Target sequence: MKVVMPQLGMTMQEGTLEKWLVKDGDTVEKGQPMMEITTEKLTNEIECPESGVIKLLAAEGDIIPCGGDVAEIG

Starting nanobody (VHH) sequence: QWQLVESGGGLVQAGGSLRLSCTASGRTGGRSATGWYRQTAGNEREWVAFILSSGITFYADSVKGRFTISRDNAKNTVYLQMNSLKPEDTAVYYCARRVYDRSERRLYSYWGQGTPVTVSS

Computed backbone of the complex, before any changes:
Amino acid sequence: MKVVMPQLGMTMQEGTLEKWLVKDGDTVEKGQPMMEITTEKLTNEIECPESGVIKLLAAEGDIIPCGGDVAEIG
Amino acid sequence: QWQLVESGGGLVQAGGSLRLSCTASGRTGGRSATGWYRQTAGNEREWVAFILSSGITFYADSVKGRFTISRDNAKNTVYLQMNSLKPEDTAVYYCARRVYDRSERRLYSYWGQGTPVTVSS
């Protein structure tokens, strides 16, 4: 399952991946915090949408458009 | 100090192609994203394509398979190859460079002046 940069507001077009809260290859649970993102307005904590083994596709500091892939949970 | 210069816009018939260029003057170090946004009258700018300093690319669904973003680091230039153009692609296209400063947690944004693209039917 691809995890994408979420759109947290109507005018948001991209966010910055501030910090990973999990490591590449971790087994994660649905609802577990996975990353912090920074937008023009706020820093938000984003939770895993599914359980499984996570693969990180983006790096801390990357600017990712909404809908852009950041991770994969398999 | 940072200056982005777009070129390559113009009038083209549907089905045609254009290549947009965005050349930056100044240094390109650090973690950044360079990309293209477009804006139609009465609407907000929407992102079109990004290329990260790592080389990873992103495309909006509306242009996927038709547009290709690339860069030439030696020329400090990012290109947008636009193929199979549709009237819906008509917009002012803006080049933007986004630089994230992690120590200050601050996003710096640099925008070009915009280059109009008109796709006639």

The target comes from the dihydrolipoyllysine-residue succinyltransferase component of a bacterial 2-oxoglutarate dehydrogenase complex. The site combines a hydrophobic stretch of strand, I63, I64 and P65, with acidic residues including E14, E18, E60 and D62. The starting binder meets it with all three CDRs and with framework residues Y37, R45 and W47.

All structures and outcomes here are computed predictions, and no binding has been measured. Residues are numbered sequentially along each chain, not by an antibody scheme. Each trial edits the best binder so far, called the template, and is compared with it.

## Trial 1: R98N

In CDR3, R98 forms a salt bridge with target E14. With asparagine there, the design is a poorer predicted binder. It cannot be placed reliably on the target, perhaps because the short, neutral amide offers nothing in exchange for the lost pairing.

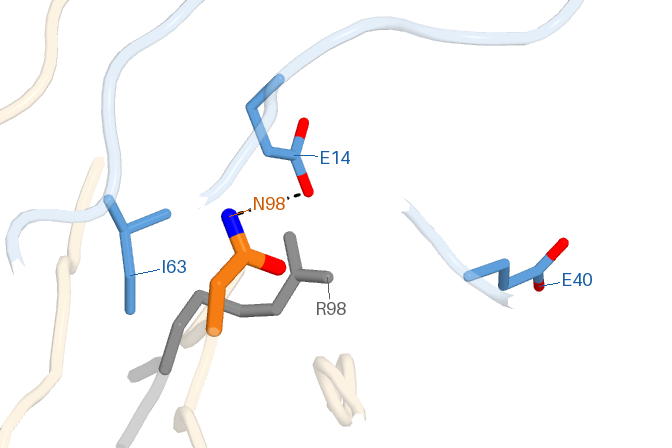
R98N, with the old side chain in gray, the new one in orange, and target E14, E40 and I63 in blue. In every panel, a dashed line is a polar contact in that particular model; the description keeps to bonds found in a majority of the models.

## Trial 2: F58I/R105H

F58 in CDR2 lies against target I64, P65 and G68, while R105 in CDR3 pairs with target E18. The calculation disfavors the double edit. No dependable binding mode emerges, and either the loss of the phenyl ring or that of the positive charge could be responsible.

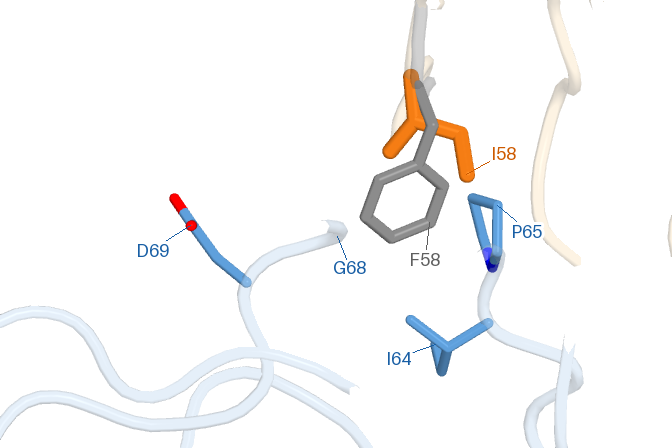
F58I, with the variant laid onto the template's pose, beside target I64, P65, G68 and D69.

## Trial 3: Y100F

Y100 in CDR3 contacts target T16, E18 and I63 and hydrogen-bonds to E18. When its hydroxyl is removed, the modelled interface deteriorates. The binder's placement becomes uncertain, suggesting that this template relies on the hydrogen bond.

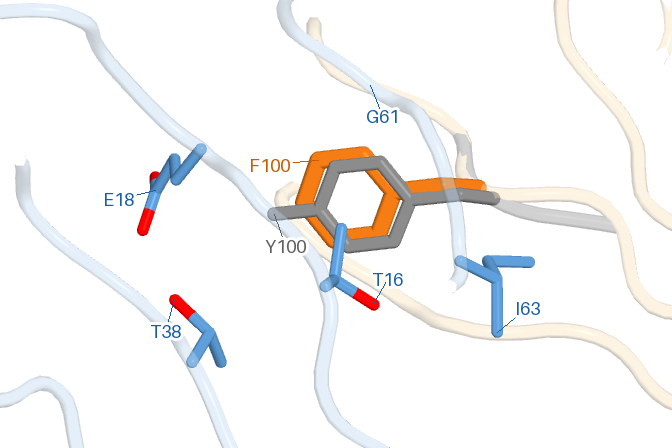
Y100F among target T16, E18, T38, G61 and I63.

## Trial 4: R98H

Histidine replaces the CDR3 arginine that pairs with target E14. The modelled interface improves, and R98H enters the template.

H98 rests against target I63. In the framework, Y37 gains contact with target Q13, and W47 hydrogen-bonds to the backbone of target C66. Binder R45 loses its backbone hydrogen bond to Q13, and binder R102 its salt bridge to E60. A compact polar ring may let the binder settle differently, and a salt bridge from this position is evidently dispensable.

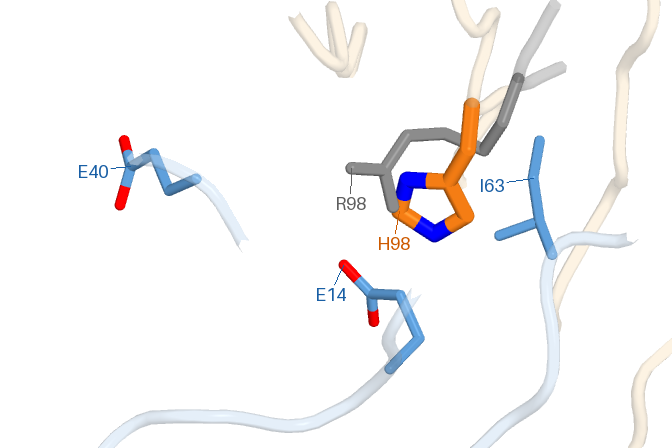
R98H near target E14, E40 and I63.

## Trial 5: S109Y

S109 in CDR3 has no consistent contact with the target. The tyrosine variant is a far poorer predicted binder. Without a reliable pose, contacts cannot explain this, although the added bulk might disturb the base of the loop.

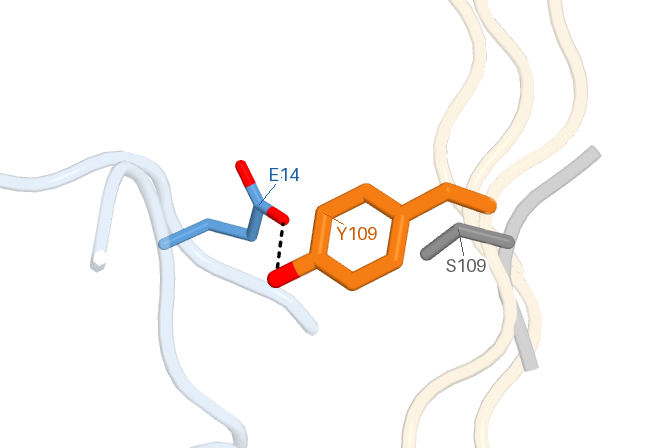
S109Y shown with target E14.

## Trial 6: R31Y

R31 in CDR1 hydrogen-bonds to the backbone of target E60 and touches G61. Tyrosine here is disfavored by the calculation. Y31 finds no lasting partner, and binder A33 and H98 leave target I63, although binder S32 reaches it and R45 regains its bond to target Q13. A flexible cation probably suits this acidic edge better than a ring.

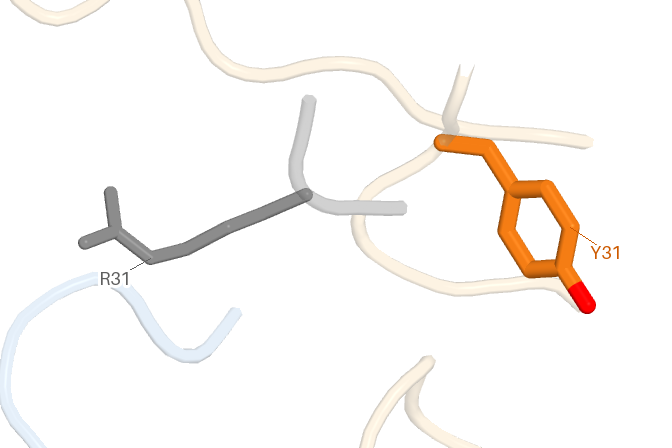
R31Y, with the old binder laid onto the new pose and no target residue near enough to draw.

## Trial 7: F58N

This edit puts a small polar amide in place of the CDR2 ring covering target I64, P65 and G68. The modelled interface deteriorates sharply. As in trial 2, the binder has no well-defined position, which suggests that this patch needs a broad nonpolar face.

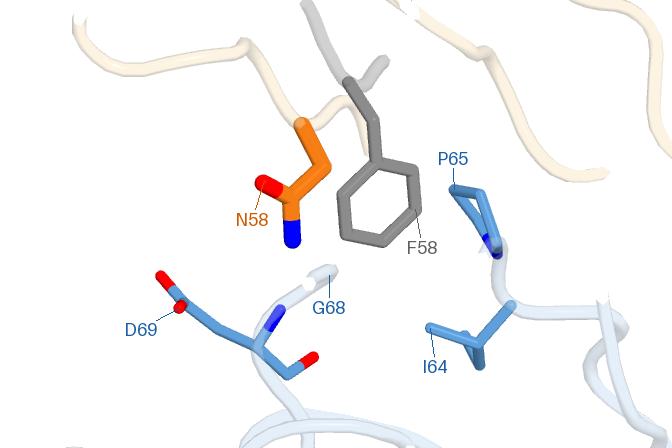
F58N beside target I64, P65, G68 and D69.

## Trial 8: R31K/R106D

R31 in CDR1 contacts target G61 and the E60 backbone, whereas R106 in CDR3 has no stable partner on the target. Together the edits give a better predicted binder, and both are carried forward.

K31 stays against G61 and forms a salt bridge with target D62, while D106 makes no persistent contact. The gain could reflect the new ion pair, the charge reversal in CDR3, or both.

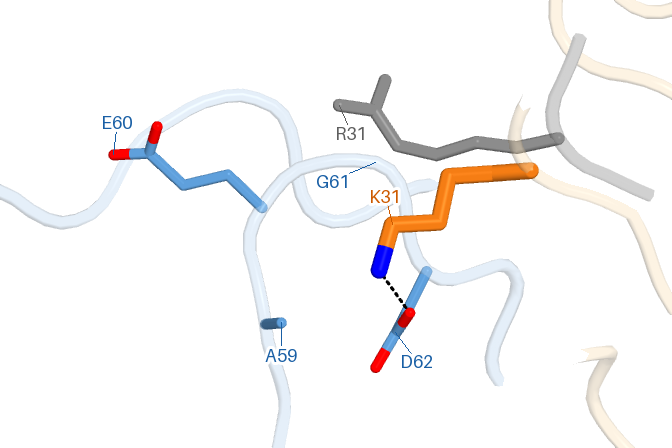
R31K alongside target A59, E60, G61 and D62.

## Trial 9: L107K

L107 in CDR3 makes a hydrophobic contact with target I63. The calculation strongly favors lysine, and L107K joins the template.

K107 keeps the I63 contact and also lies against target E14, forming a salt bridge with it. Its methylene chain probably stands in for leucine while its amine supplies the counter-charge that E14 lost with R98H. Binder K31, W47 and Y100 add contacts with target E60, Q13 and G61, respectively, and binder A33 slips away from I63.

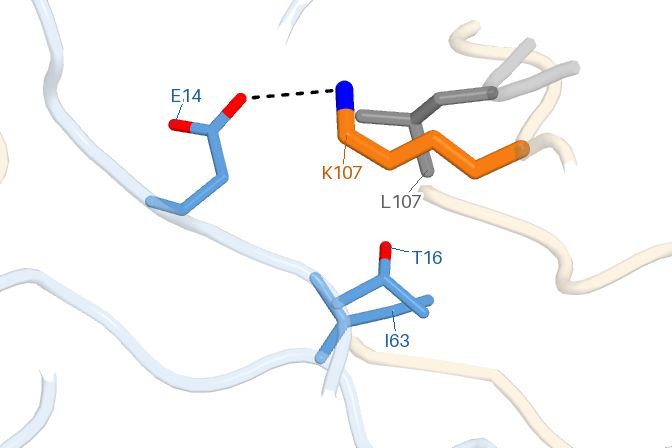
L107K with target E14, T16 and I63.

## Trial 10: H98F

H98, the CDR3 residue resting on target I63, becomes phenylalanine. The result is a much poorer predicted binder. F98 touches both I63 and target E14, so lost contacts are not the explanation. A larger, nonpolar ring may be a poor neighbor for the ion pair between E14 and binder K107.

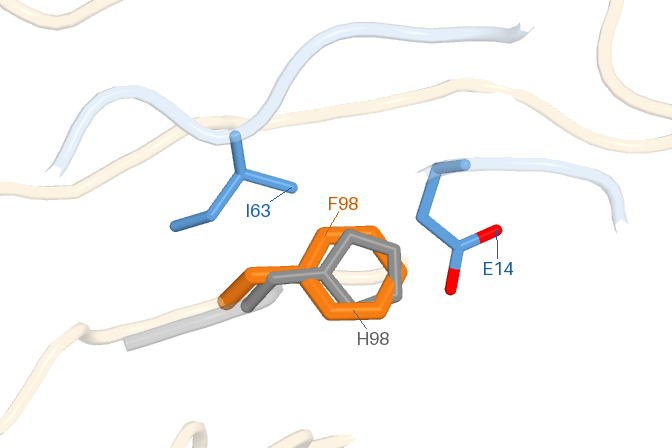
H98F next to target E14 and I63.

## Trial 11: H98F/Y100N

Both edits fall in CDR3, where H98 touches target I63, and Y100 spans target T16, E18 and G61 and hydrogen-bonds to E18. The pair is strongly disfavored by the calculation.

F98 again meets E14 and I63, while N100 touches I63 and hydrogen-bonds to the G61 backbone. Among other shifts, binder R102 gains contacts with E18 and G61, and binder R105 loses a salt bridge to target E36. H98F alone is already costly, so the effect of Y100N cannot be separated.

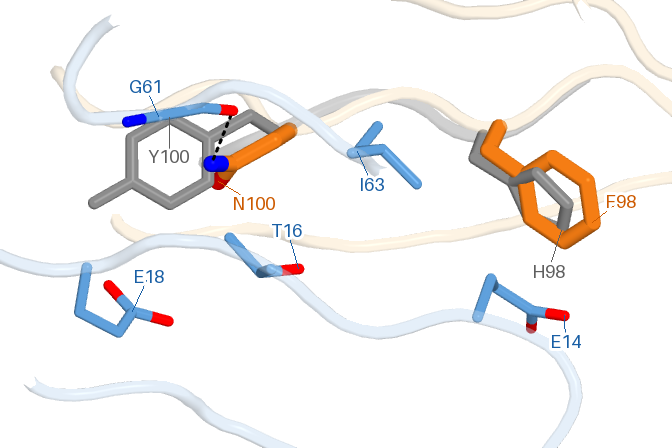
H98F/Y100N amid target E14, T16, E18, G61 and I63.

## Trial 12: F50W

F50 in CDR2 sits against target E14 and P65. With tryptophan, the modelled interface deteriorates greatly. W50 keeps those contacts, reaches target I63 and hydrogen-bonds to its backbone, but binder W47 loses its packing and backbone hydrogen bond with target Q13, and the contacts of binder Y100 shift. The larger ring seems to gain locally by displacing its neighbors.

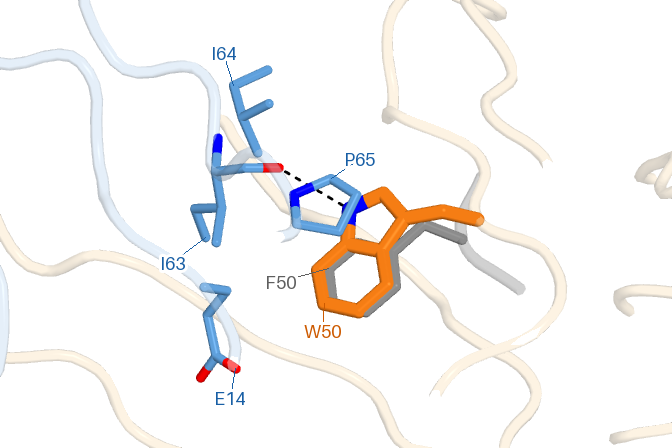
F50W with target E14, I63, I64 and P65.

## Trial 13: Y100F

The edit of trial 3 recurs in a template where Y100 contacts target T16, E18 and G61 and still hydrogen-bonds to E18. Predicted binding is essentially unchanged, and the template keeps tyrosine. F100 retains T16 and G61 but lets go of E18. Interactions acquired since the earlier trial may make the hydroxyl less important.

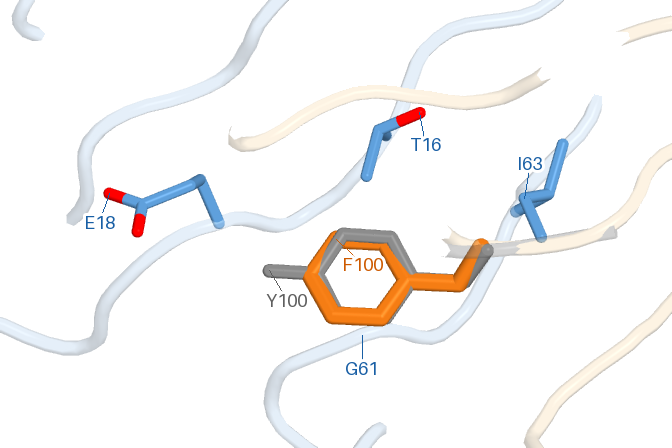
Y100F beside target T16, E18, G61 and I63.

## Trial 14: R105K

R105 in CDR3 forms salt bridges with target E18 and E36. The calculation has no clear preference between lysine and arginine, so R105 stays. K105 gives up the salt bridges but lies against E18 and makes a backbone hydrogen bond to target T38, which may compensate.

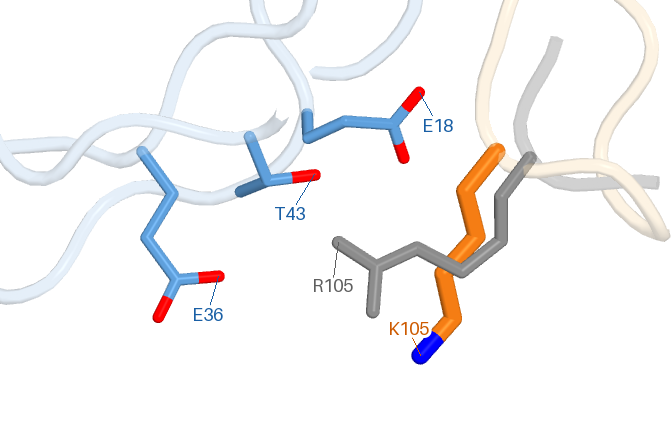
R105K near target E18, E36 and T43.

## Trial 15: L52W

L52 in CDR2 leans on target D62. Tryptophan makes the design a far poorer predicted binder. No trustworthy arrangement of the complex results, possibly because the indole is too large for the space that leucine fills.

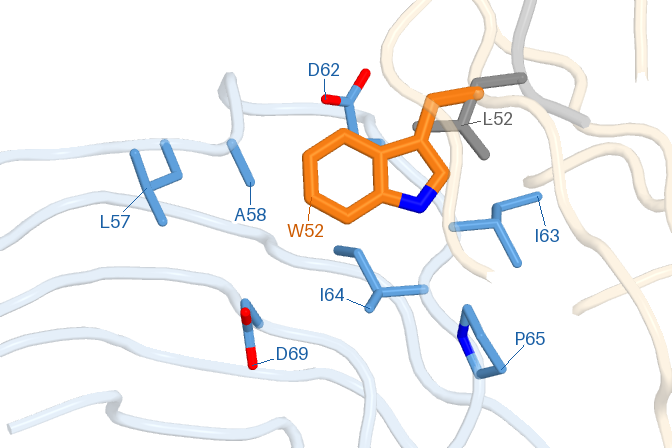
L52W with target L57, A58, D62, I63, I64, P65 and D69.

## Trial 16: D106R

D106 in CDR3, which only grazes target E18 and K41, reverts to arginine. The modelled interface deteriorates.

R106 brings a positive charge close to K41, while binder R105 loses its salt bridge to target E36 and binder K107 its packing against target E14. Repulsion is a likely cause. This single reversal suggests that R106D contributed in trial 8, although the template has since changed.

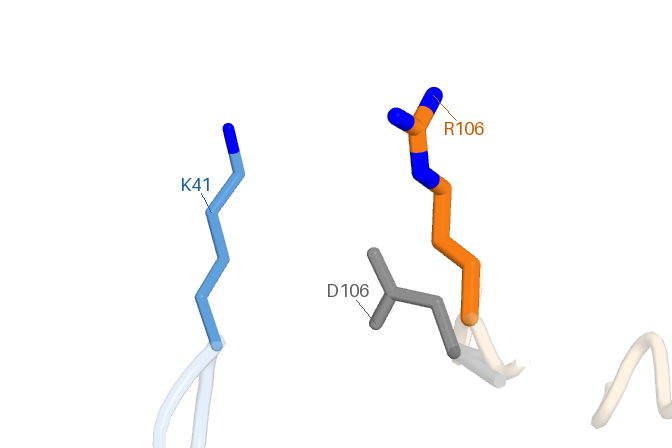
D106R and target K41.

## Trial 17: A33I/I56L

A33 in CDR1 and I56 in CDR2 make only marginal contact with target I63 and L57, respectively. The calculation heavily disfavors the combination.

I33 now presses against I63 and L56 remains peripheral, but binder K31 loses its contacts with target E60 and G61 and its salt bridge to D62. Extra bulk at position 33 may push CDR1 away, though neither edit is tested alone.

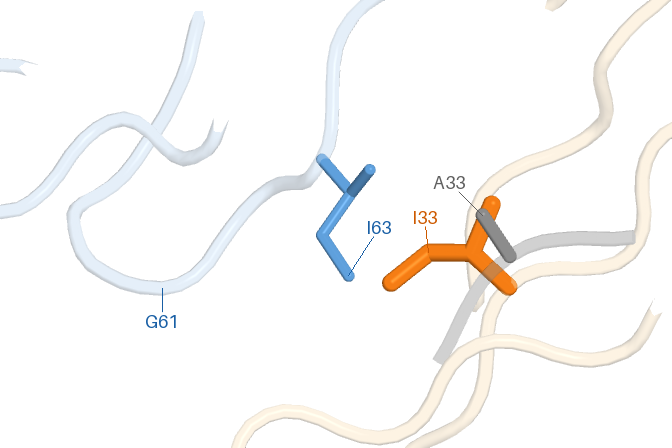
A33I beside target G61 and I63.

## The final design and what the target wants

The best design is the template established in trial 9, carrying R31K/R98H/R106D/L107K. It is a far better predicted binder than the starting nanobody, and its interface is modelled with confidence.

Final sequence: QWQLVESGGGLVQAGGSLRLSCTASGRTGGKSATGWYRQTAGNEREWVAFILSSGITFYADSVKGRFTISRDNAKNTVYLQMNSLKPEDTAVYYCARHVYDRSERDKYSYWGQGTPVTVSS

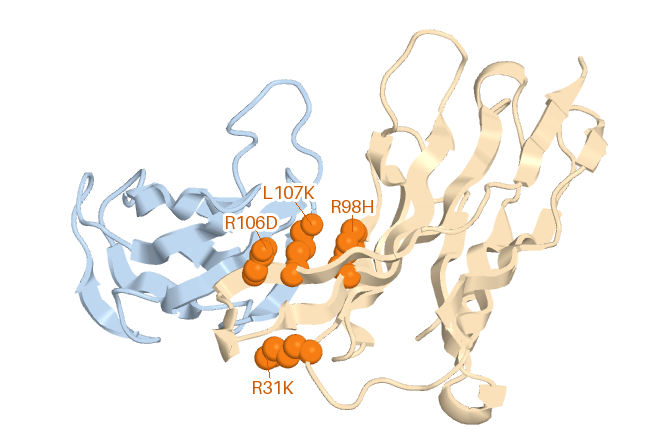
The whole final complex, with the target in pale blue, the binder in pale orange and side chains that differ from the start as orange spheres.

The predictions favor a binder that covers the target's I63 to P65 stretch with closely fitted side chains: phenylalanine at 50 and 58, a compact polar histidine at 98, and leucine nearby at 52. Framework Y37 and W47 add hydrogen bonds to target E14, Q13 and C66. An aromatic ring at 100 covers target T16 and G61, and its hydroxyl appears optional in the final design but not in the starting one.

Around this core, the predictions favor flexible cations that reach target carboxylates. The clearest case is K107, which both touches I63 and pairs with E14. Binder K31 pairs with D62, and either arginine or lysine serves at 105, near E18. Positive charge is not favored everywhere, since aspartate is preferred to arginine at 106, near target K41.

The calculation argues against tryptophan at 50 or 52, tyrosine at 31 or 109, asparagine at 58, and asparagine or phenylalanine at 98. It also tends to disfavor bulk that adds a local contact while loosening the hold of binder K31 or W47.